The site on pyridoxamine 5-phosphate oxidase from Luteipulveratus poses a mixed chemical problem. Loops rich in small residues offer backbone groups for hydrogen bonding, while arginines and lysines lie among nonpolar patches. A 65-residue helical minibinder has to accommodate all of these at once.

Target sequence: MAFLRAINVGGHTVTMARLRELVGELGYADVATFIASGNLIVTTDRTPRQVEKDVASGLEKALGYAVETYVRTPVELSAIGEAEPFGTVEDGHKVQVGFLTAALKADAARAVEDLSNDYDTLRVDGREIYWHTRGGVSGSLIKPAVFARTLTVPTTMRNVNTIRRLVAKYPPG

Starting binder: GPVLTPDEQIEARELVMFGDLNKAMAIKDPKERFEAVHKVVKDWDNKDVDVFQVIDTFLDLMKAQ

In silico complex, binder last:
């Protein structure tokens, strides 16, 4: 599964039908999309790293802008959806998962986790950032400029419920 | 007749949200644009859609200073 950063934002518009067509032209089988957020499912013998590079390069060539691409296997994504790093989450609280292409160095991971406050809790594990808010994300106390200079590599976020629905539809084999 | 699945309902809401975001991003004044993008986040935050892609755009605006 591939998660695409900002494919339909920043003045860019791509239909899910067009996205599926472009990825199919790259030679991937069983191309599907899940909702409009740039969640791409393919069948391949290629490694996750190879797929990240192929899809990012192919989409940039076809669309004319960079599309950061983050790949997880069904097993990895199932483990992410089940992780519950914050334990039981209360109604109205939100959990987001930030995908990375590579694990952060320990000092960078610690700096991200240190952004936590009374409303926001951040945990870094492997290639994922887990972000819990004690309400909607618009209530976050993390200043965007502080976040931007703390995490200097790209990420894309998905709500954990989106991940769980995706895994339910495309379970590990 | 056919009824939208839960996933199709979420997709329909996402498309409206992306339209609102793109309209906000078309604002030329940086202060007004920032406020308009923040309003999009707030308006959609309690809907059953993944608002963090809108927030990715907002963070990119902050990095551009």
């Amino acid at each position: 599964m591939a998660f695409l950063r900002a494919i339909n934002v920043g003045g860019h518009t791509v239909t899910m039908a067009r996205l599926r067509e472009l990825v199919g032209e790259l030679g991937y089988a069983d191309v599907a999309t899940f909702i409009a957020s740039g969640n791409l499912i393919v069948t391949t013998d290629r490694t996750p790293r190879q797929v990240e590079k192929d899809v990012a390069s192919g989409l940039e060539k076809a669309l004319g802008y960079a599309v950061e691409t983050y790949v997880r296997t069904p097993v990895e994504l199932s483990a992410i959806g089940e992780a519950e790093p914050f334990g039981t989450v209360e109604d109205g609280h939100k959990v987001q998962v930030g995908f990375l292409t590579a694990a952060l160095k320990a000092d960078a991971a610690r700096a991200v986790e240190d952004l936590s406050n009374d409303y926001d809790t951040l945990r870094v594990d492997g290639r994922e950032i887990y972000w819990h808010t004690r309400g909607g994300v618009s209530g976050s106390l993390i200043k965007p400029a502080v976040f931007a200079r703390t995490l200097t590599v790209p990420t894309t976020m998905r709500n954990v419920n989106t991940i769980r629905r995706l895994v339910a539809k495309y379970p590990p084999g | 007749g056919p009824v939208l699945t839960p996933d199709e309902q979420i997709e329909a809401r996402e498309l409206v949200m992306f339209g609102d975001l793109n309209k906000a991003m078309a604002i030329k004044d940086p202060k007004e644009r920032f406020e308009a993008v923040h309003k999009v986040v707030k308006d959609w935050d309690n809907k059953d859609v993944d608002v963090f892609q809108v927030i990715d755009t907002f963070l990119d605006l902050m990095k551009a200073q």

All structures and binding effects here are computed rather than measured, and they may be mistaken.

## Design 1: E11D/N22Y

The model says E11D/N22Y weakens the interface. In the starting binder's first helix, Glu11 rests against target Ile35 and Ala36, and Asn22 hydrogen-bonds to the backbone of target Gly11. The variant cannot be placed reliably on the target, so its contacts offer no explanation.

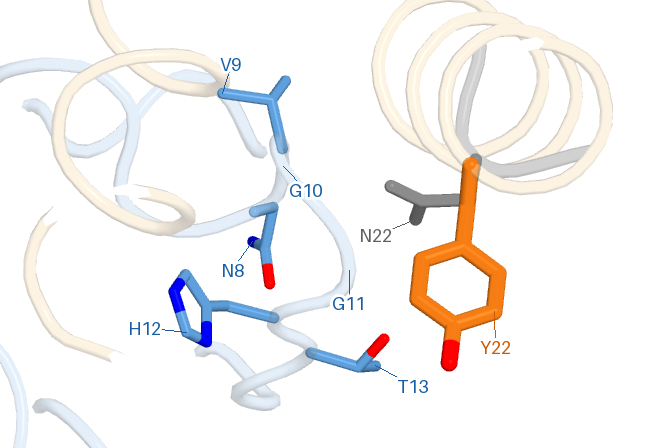
N22Y laid onto the earlier pose, with the old side chain gray, the new one orange and target Asn8 through Thr13 blue. Throughout, dashed lines are the polar contacts of just the one model drawn; a bond that most other predictions lack is treated as absent in the text.

## Design 2: E11D/E14Q/F18M

The E11D/E14Q/F18M form is predicted to perform on a par with the start. Binder Asp11 keeps only target Ile35, Gln14 gives up hydrogen bonds to target Ala36 and Ser37, and Met18 merely grazes the target. A new salt bridge from binder Asp7 to target Arg165 may compensate. Tolerance of Asp11 here casts suspicion on Tyr22 in the previous design.

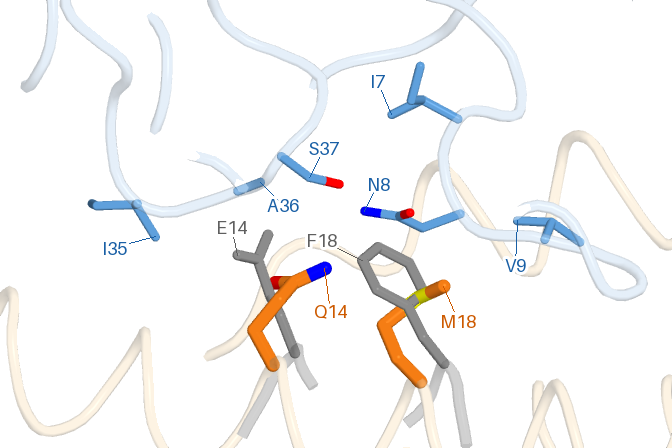
E14Q and F18M beside target Asn8, Val9 and Ile35 through Ser37.

## Design 3: F18M/Q53I

The pair F18M/Q53I matches the start in predicted standing. Binder Met18 retains only target Asn8 among the ring's partners. In the third helix, Ile53 trades a hydrogen bond to the target's Ser37 backbone for nonpolar contact with its Ala6 and Val9, which plausibly offsets the losses.

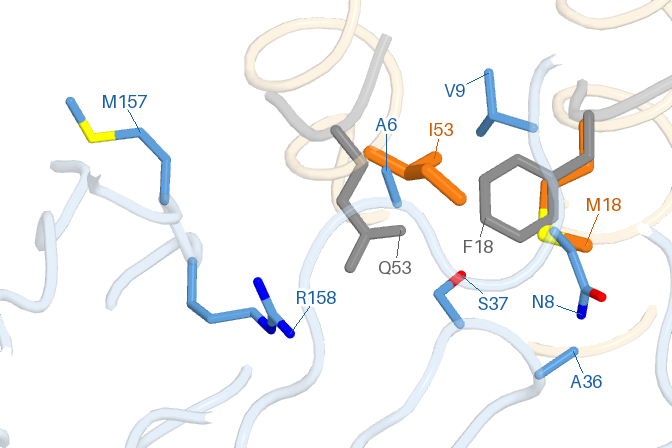
Q53I and F18M near target Ala6, Asn8, Val9 and Ser37.

## Design 4: E11M/Q53F

In the model, E11M/Q53F leaves the interface about as strong as before. Binder Met11 keeps target Ala36 but loses Ile35. Binder Phe53 spreads over target Ala6, Ile7, Val9 and Ser37, again replacing a hydrogen bond with packing. The start remains the best design so far.

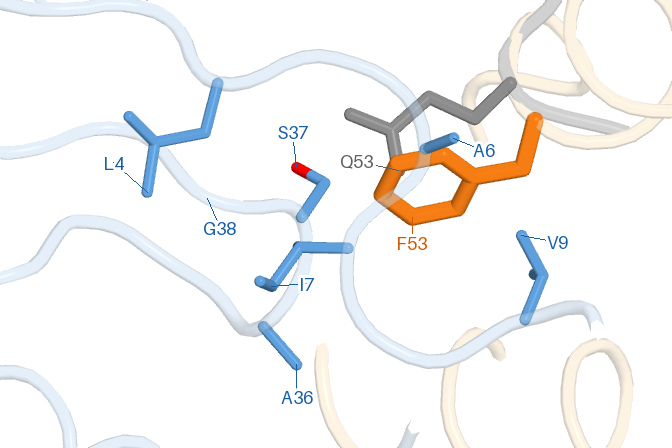
Q53F among target Ala6, Ile7, Val9 and Ser37.

## Design 5: I10D/F52G

The I10D/F52G form is predicted to perform better than the start. Binder Asp10 exchanges contact with target Ile35 for a salt bridge to Arg165, which binder Asp7 also engages. Gly52 removes a ring that lay against target Trp131 and Met157, and its binder neighbor Gln53 gains a hydrogen bond to the target's Ala6 backbone. Less bulk may let the third helix settle, though neither edit is isolated. Both carry forward.

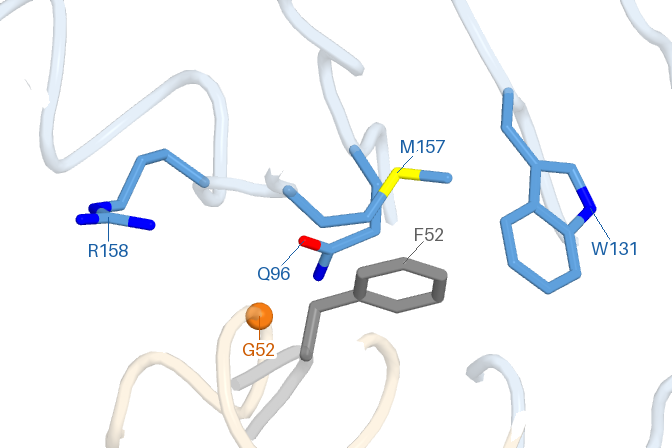
F52G opposite target Gln96, Trp131, Met157 and Arg158.

## Design 6: V41I/D45E

The pair V41I/D45E is computed to outperform the best design so far. Each edit adds a carbon in the second helix. Binder Ile41 now reaches target Val137 as well as Ser138. Glu45 preserves the aspartate's hydrogen bonds to that target loop, and its backbone bonds to target Lys94. Binder His38 and Asn46 also gain hydrogen bonds, suggesting a closer fit throughout this region. Both edits are kept.

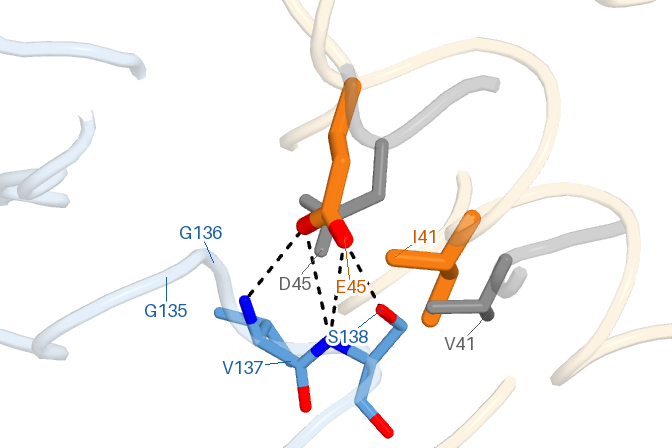
D45E and V41I beside target Gly135 through Ser138.

## Design 7: E45Q/G52Y

The model says E45Q/G52Y greatly weakens the interface. Binder Gln45 still hydrogen-bonds to target Val137 and Ser138, but lacks the charge and the link to target Lys94. Tyr52 presses against target Arg158 and bonds to the Gly38 backbone, where glycine made little contact. Meanwhile, binder Glu14 loses its bonds to target Ser37. Lost charge, added bulk or both could be responsible.

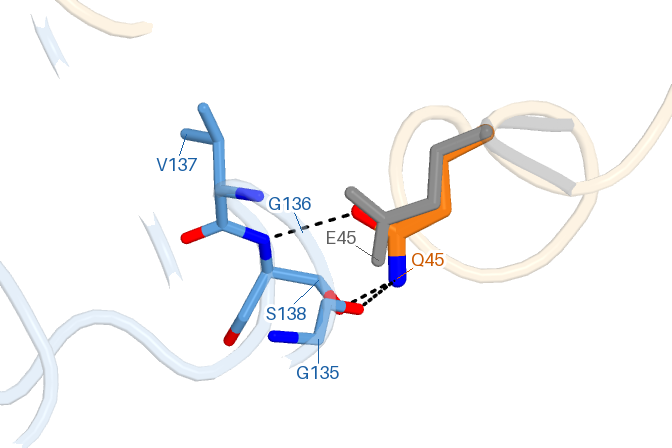
E45Q beside target Gly135 through Ser138.

## Design 8: D10I/M62A/K63H

Against the target, the D10I/M62A/K63H form is expected to do better than the best design so far. Binder Ile10 swaps its salt bridge for packing against target Ile35 and Arg165, and binder Asp48 now pairs with that arginine. Ala62 still touches target Pro144, joined by binder Phe58. His63 keeps target Ala148 but drops the lysine's hydrogen bonds to the target backbone. All three edits carry forward, and the reversal at position 10 hints that Gly52 mattered more in design 5.

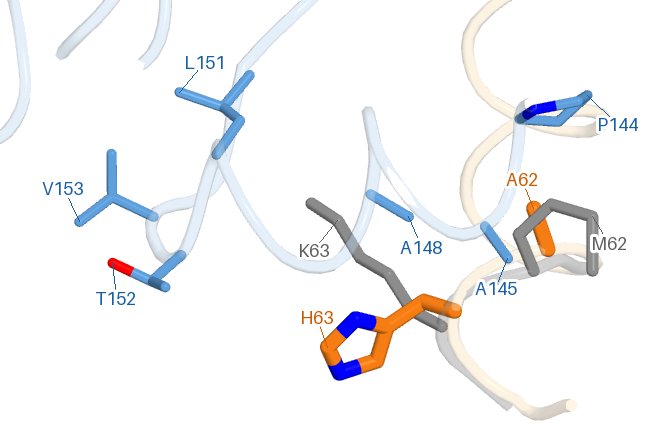
K63H and M62A near target Pro144, Ala148, Leu151 and Val153.

## Design 9: F34D/K42R

The pair F34D/K42R ranks level with the best design so far in the prediction. In the binder's second helix, Asp34 abandons the ring's contact with target Pro144, while Arg42 lies against target Ser138 as lysine did. The lost contact therefore appears dispensable.

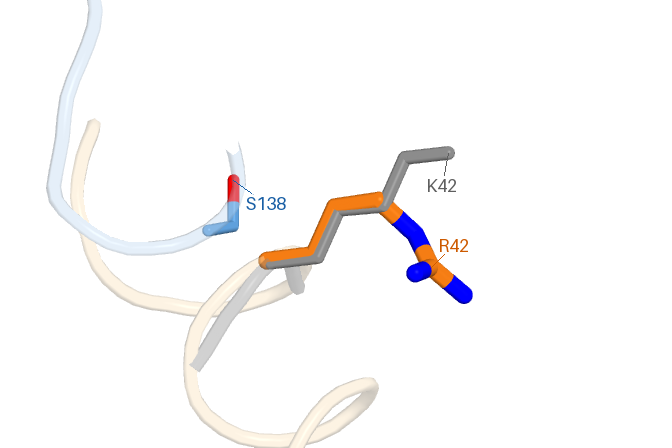
K42R next to target Ser138.

## Design 10: E11I/E45S/D50T

According to the model, E11I/E45S/D50T weakens the interface severely. Binder Ser45 seems too short to hydrogen-bond to target Val137 and Ser138. In the binder's loop, Thr50 keeps the bond to the target's Asn159 backbone but loses its Arg158 and Thr162 contacts, while Ile11 loses target Ala36. Three carboxylates disappear together, so none can take the blame alone.

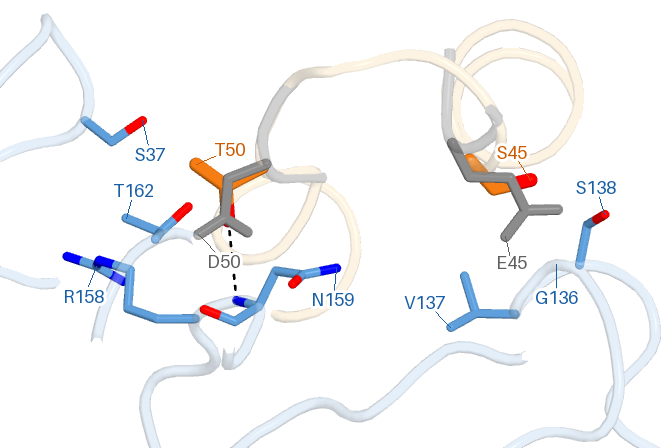
D50T and E45S with target Val137, Ser138, Arg158, Asn159 and Thr162.

## Design 11: L15R/D48E

The L15R/D48E form is predicted to do about as well as the best design so far. Binder Leu15 touched target Ala36, and Asp48 paired with target Arg165. Neither replacement holds a lasting contact, which suggests that these interactions contribute little.

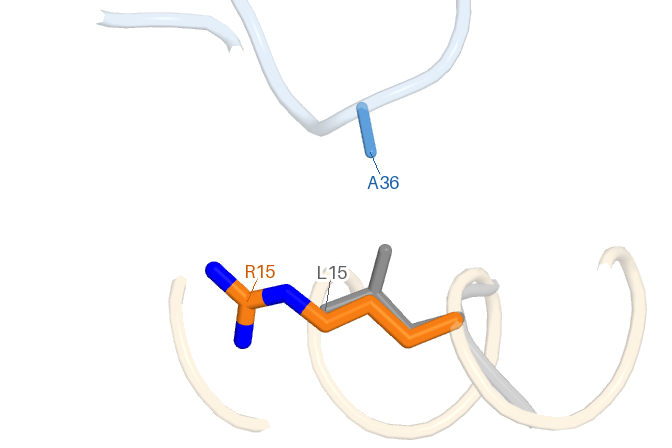
L15R near target Ala36.

## Design 12: F18L/E45Y

The pair F18L/E45Y is computed to underperform the best design so far. Binder Leu18 only brushes target Ala36, whereas phenylalanine also covered Asn8, Val9 and Ser37. Tyr45 lies on target Gly135 and Gly136 without the glutamate's hydrogen bonds. Since methionine at binder position 18 was tolerated, those missing bonds are the likelier cause.

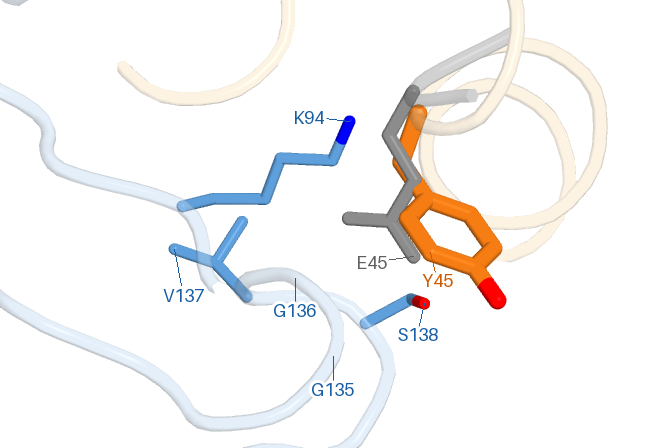
E45Y with target Lys94 and Gly135 through Ser138.

## Design 13: H38F/L59M

The model says H38F/L59M leaves binding essentially unchanged. Binder Phe38 stays against target Ser138 but cannot make histidine's hydrogen bond. The flexible Met59 keeps target Phe147 and adds Ala148, so a small gain may balance a small loss.

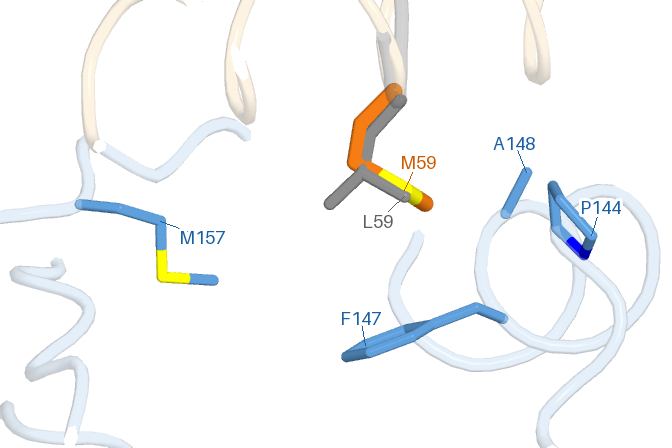
L59M near target Pro144, Phe147, Ala148 and Met157.

## Design 14: D7N/E45D/Q53M

The D7N/E45D/Q53M form is expected to perform on a par with the best design so far. Binder Asn7 loses a salt bridge to target Lys169, and Met53 trades a bond to the target's Ile7 backbone for contact with its Ala6. Asp45 retains the hydrogen bonds to target Val137 and Ser138, suggesting that either acid suits this loop.

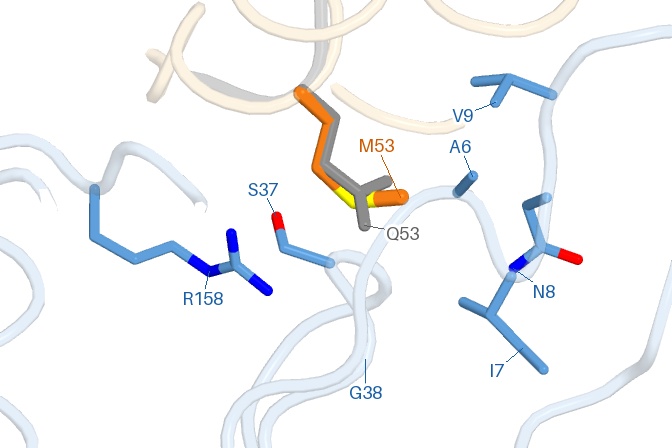
Q53M among target Ala6, Ile7, Ser37 and Arg158.

## Design 15: Q53R/A62M

The pair Q53R/A62M matches the best design so far in computed standing. Binder Arg53 keeps glutamine's bond to the target's Ile7 backbone and adds others at Arg5 and Ser37, but repulsion from nearby target Arg158 may cancel the benefit. Met62 reaches target Phe147 while binder Phe58 loses target Pro144. Design 8 remains the base.

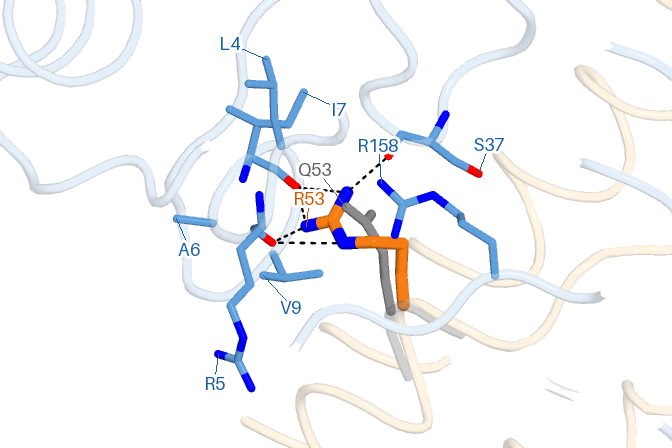
Q53R among target Arg5, Ile7, Ser37 and Arg158.

## Design 16: E14Q/V51Y

In the model, E14Q/V51Y strengthens the interface. Val51 in the binder's loop scarcely reached target Gln96. Tyrosine hydrogen-bonds to it and also lies against target Val137 and Asn159. Binder Gln14 keeps a bond to target Ser37, while binder Glu11 takes over the one to the target's Ala36 backbone. Tyr51 plausibly fills unused space, although its effect is not isolated. Both edits are kept.

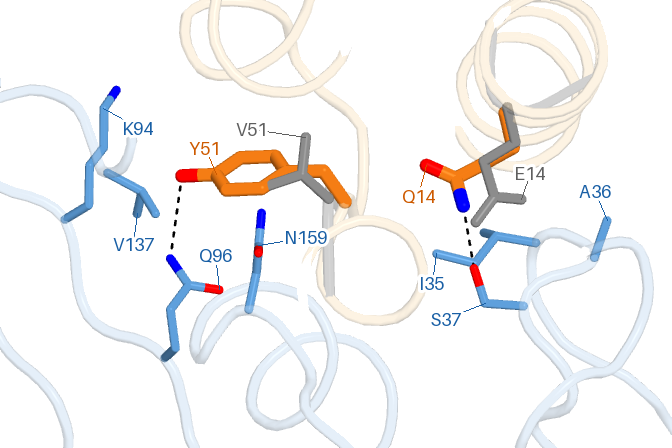
E14Q and V51Y with target Ile35, Ser37, Gln96, Val137 and Asn159.

## What the target favors

Design 16 is the best overall and is predicted to bind far better than the start. Its net edits are E14Q/V41I/D45E/V51Y/F52G/M62A/K63H.

Final binder: GPVLTPDEQIEARQLVMFGDLNKAMAIKDPKERFEAVHKVIKDWENKDVDYGQVIDTFLDLAHAQ

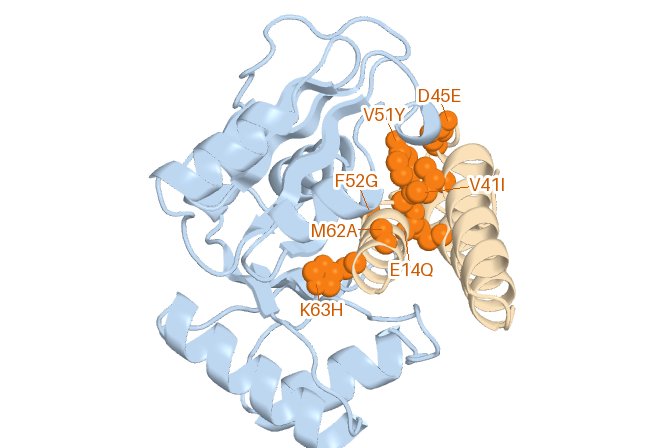
The final complex, with the target pale blue, the binder pale orange and side chains that differ from the start as orange spheres.

Because the edits come in groups, each preference is an inference. The predictions favor an acid at binder position 45 to engage target Val137 and Ser138, supported by isoleucine at 41. They also favor tyrosine at 51, facing target Gln96, and glycine at 52. Binder Asp50, Asp56 and Asp60 supply polar contacts to target Asn159, Thr156 and Arg5 respectively, while binder Ile10, Ile55 and Leu59 provide nonpolar packing. Position 53 accepts varied side chains without evident gain.

The predictions argue against removing the carboxylate at 45 or placing an aromatic ring at 52. More tentatively, they also discourage tyrosine at 22 and replacing Asp50.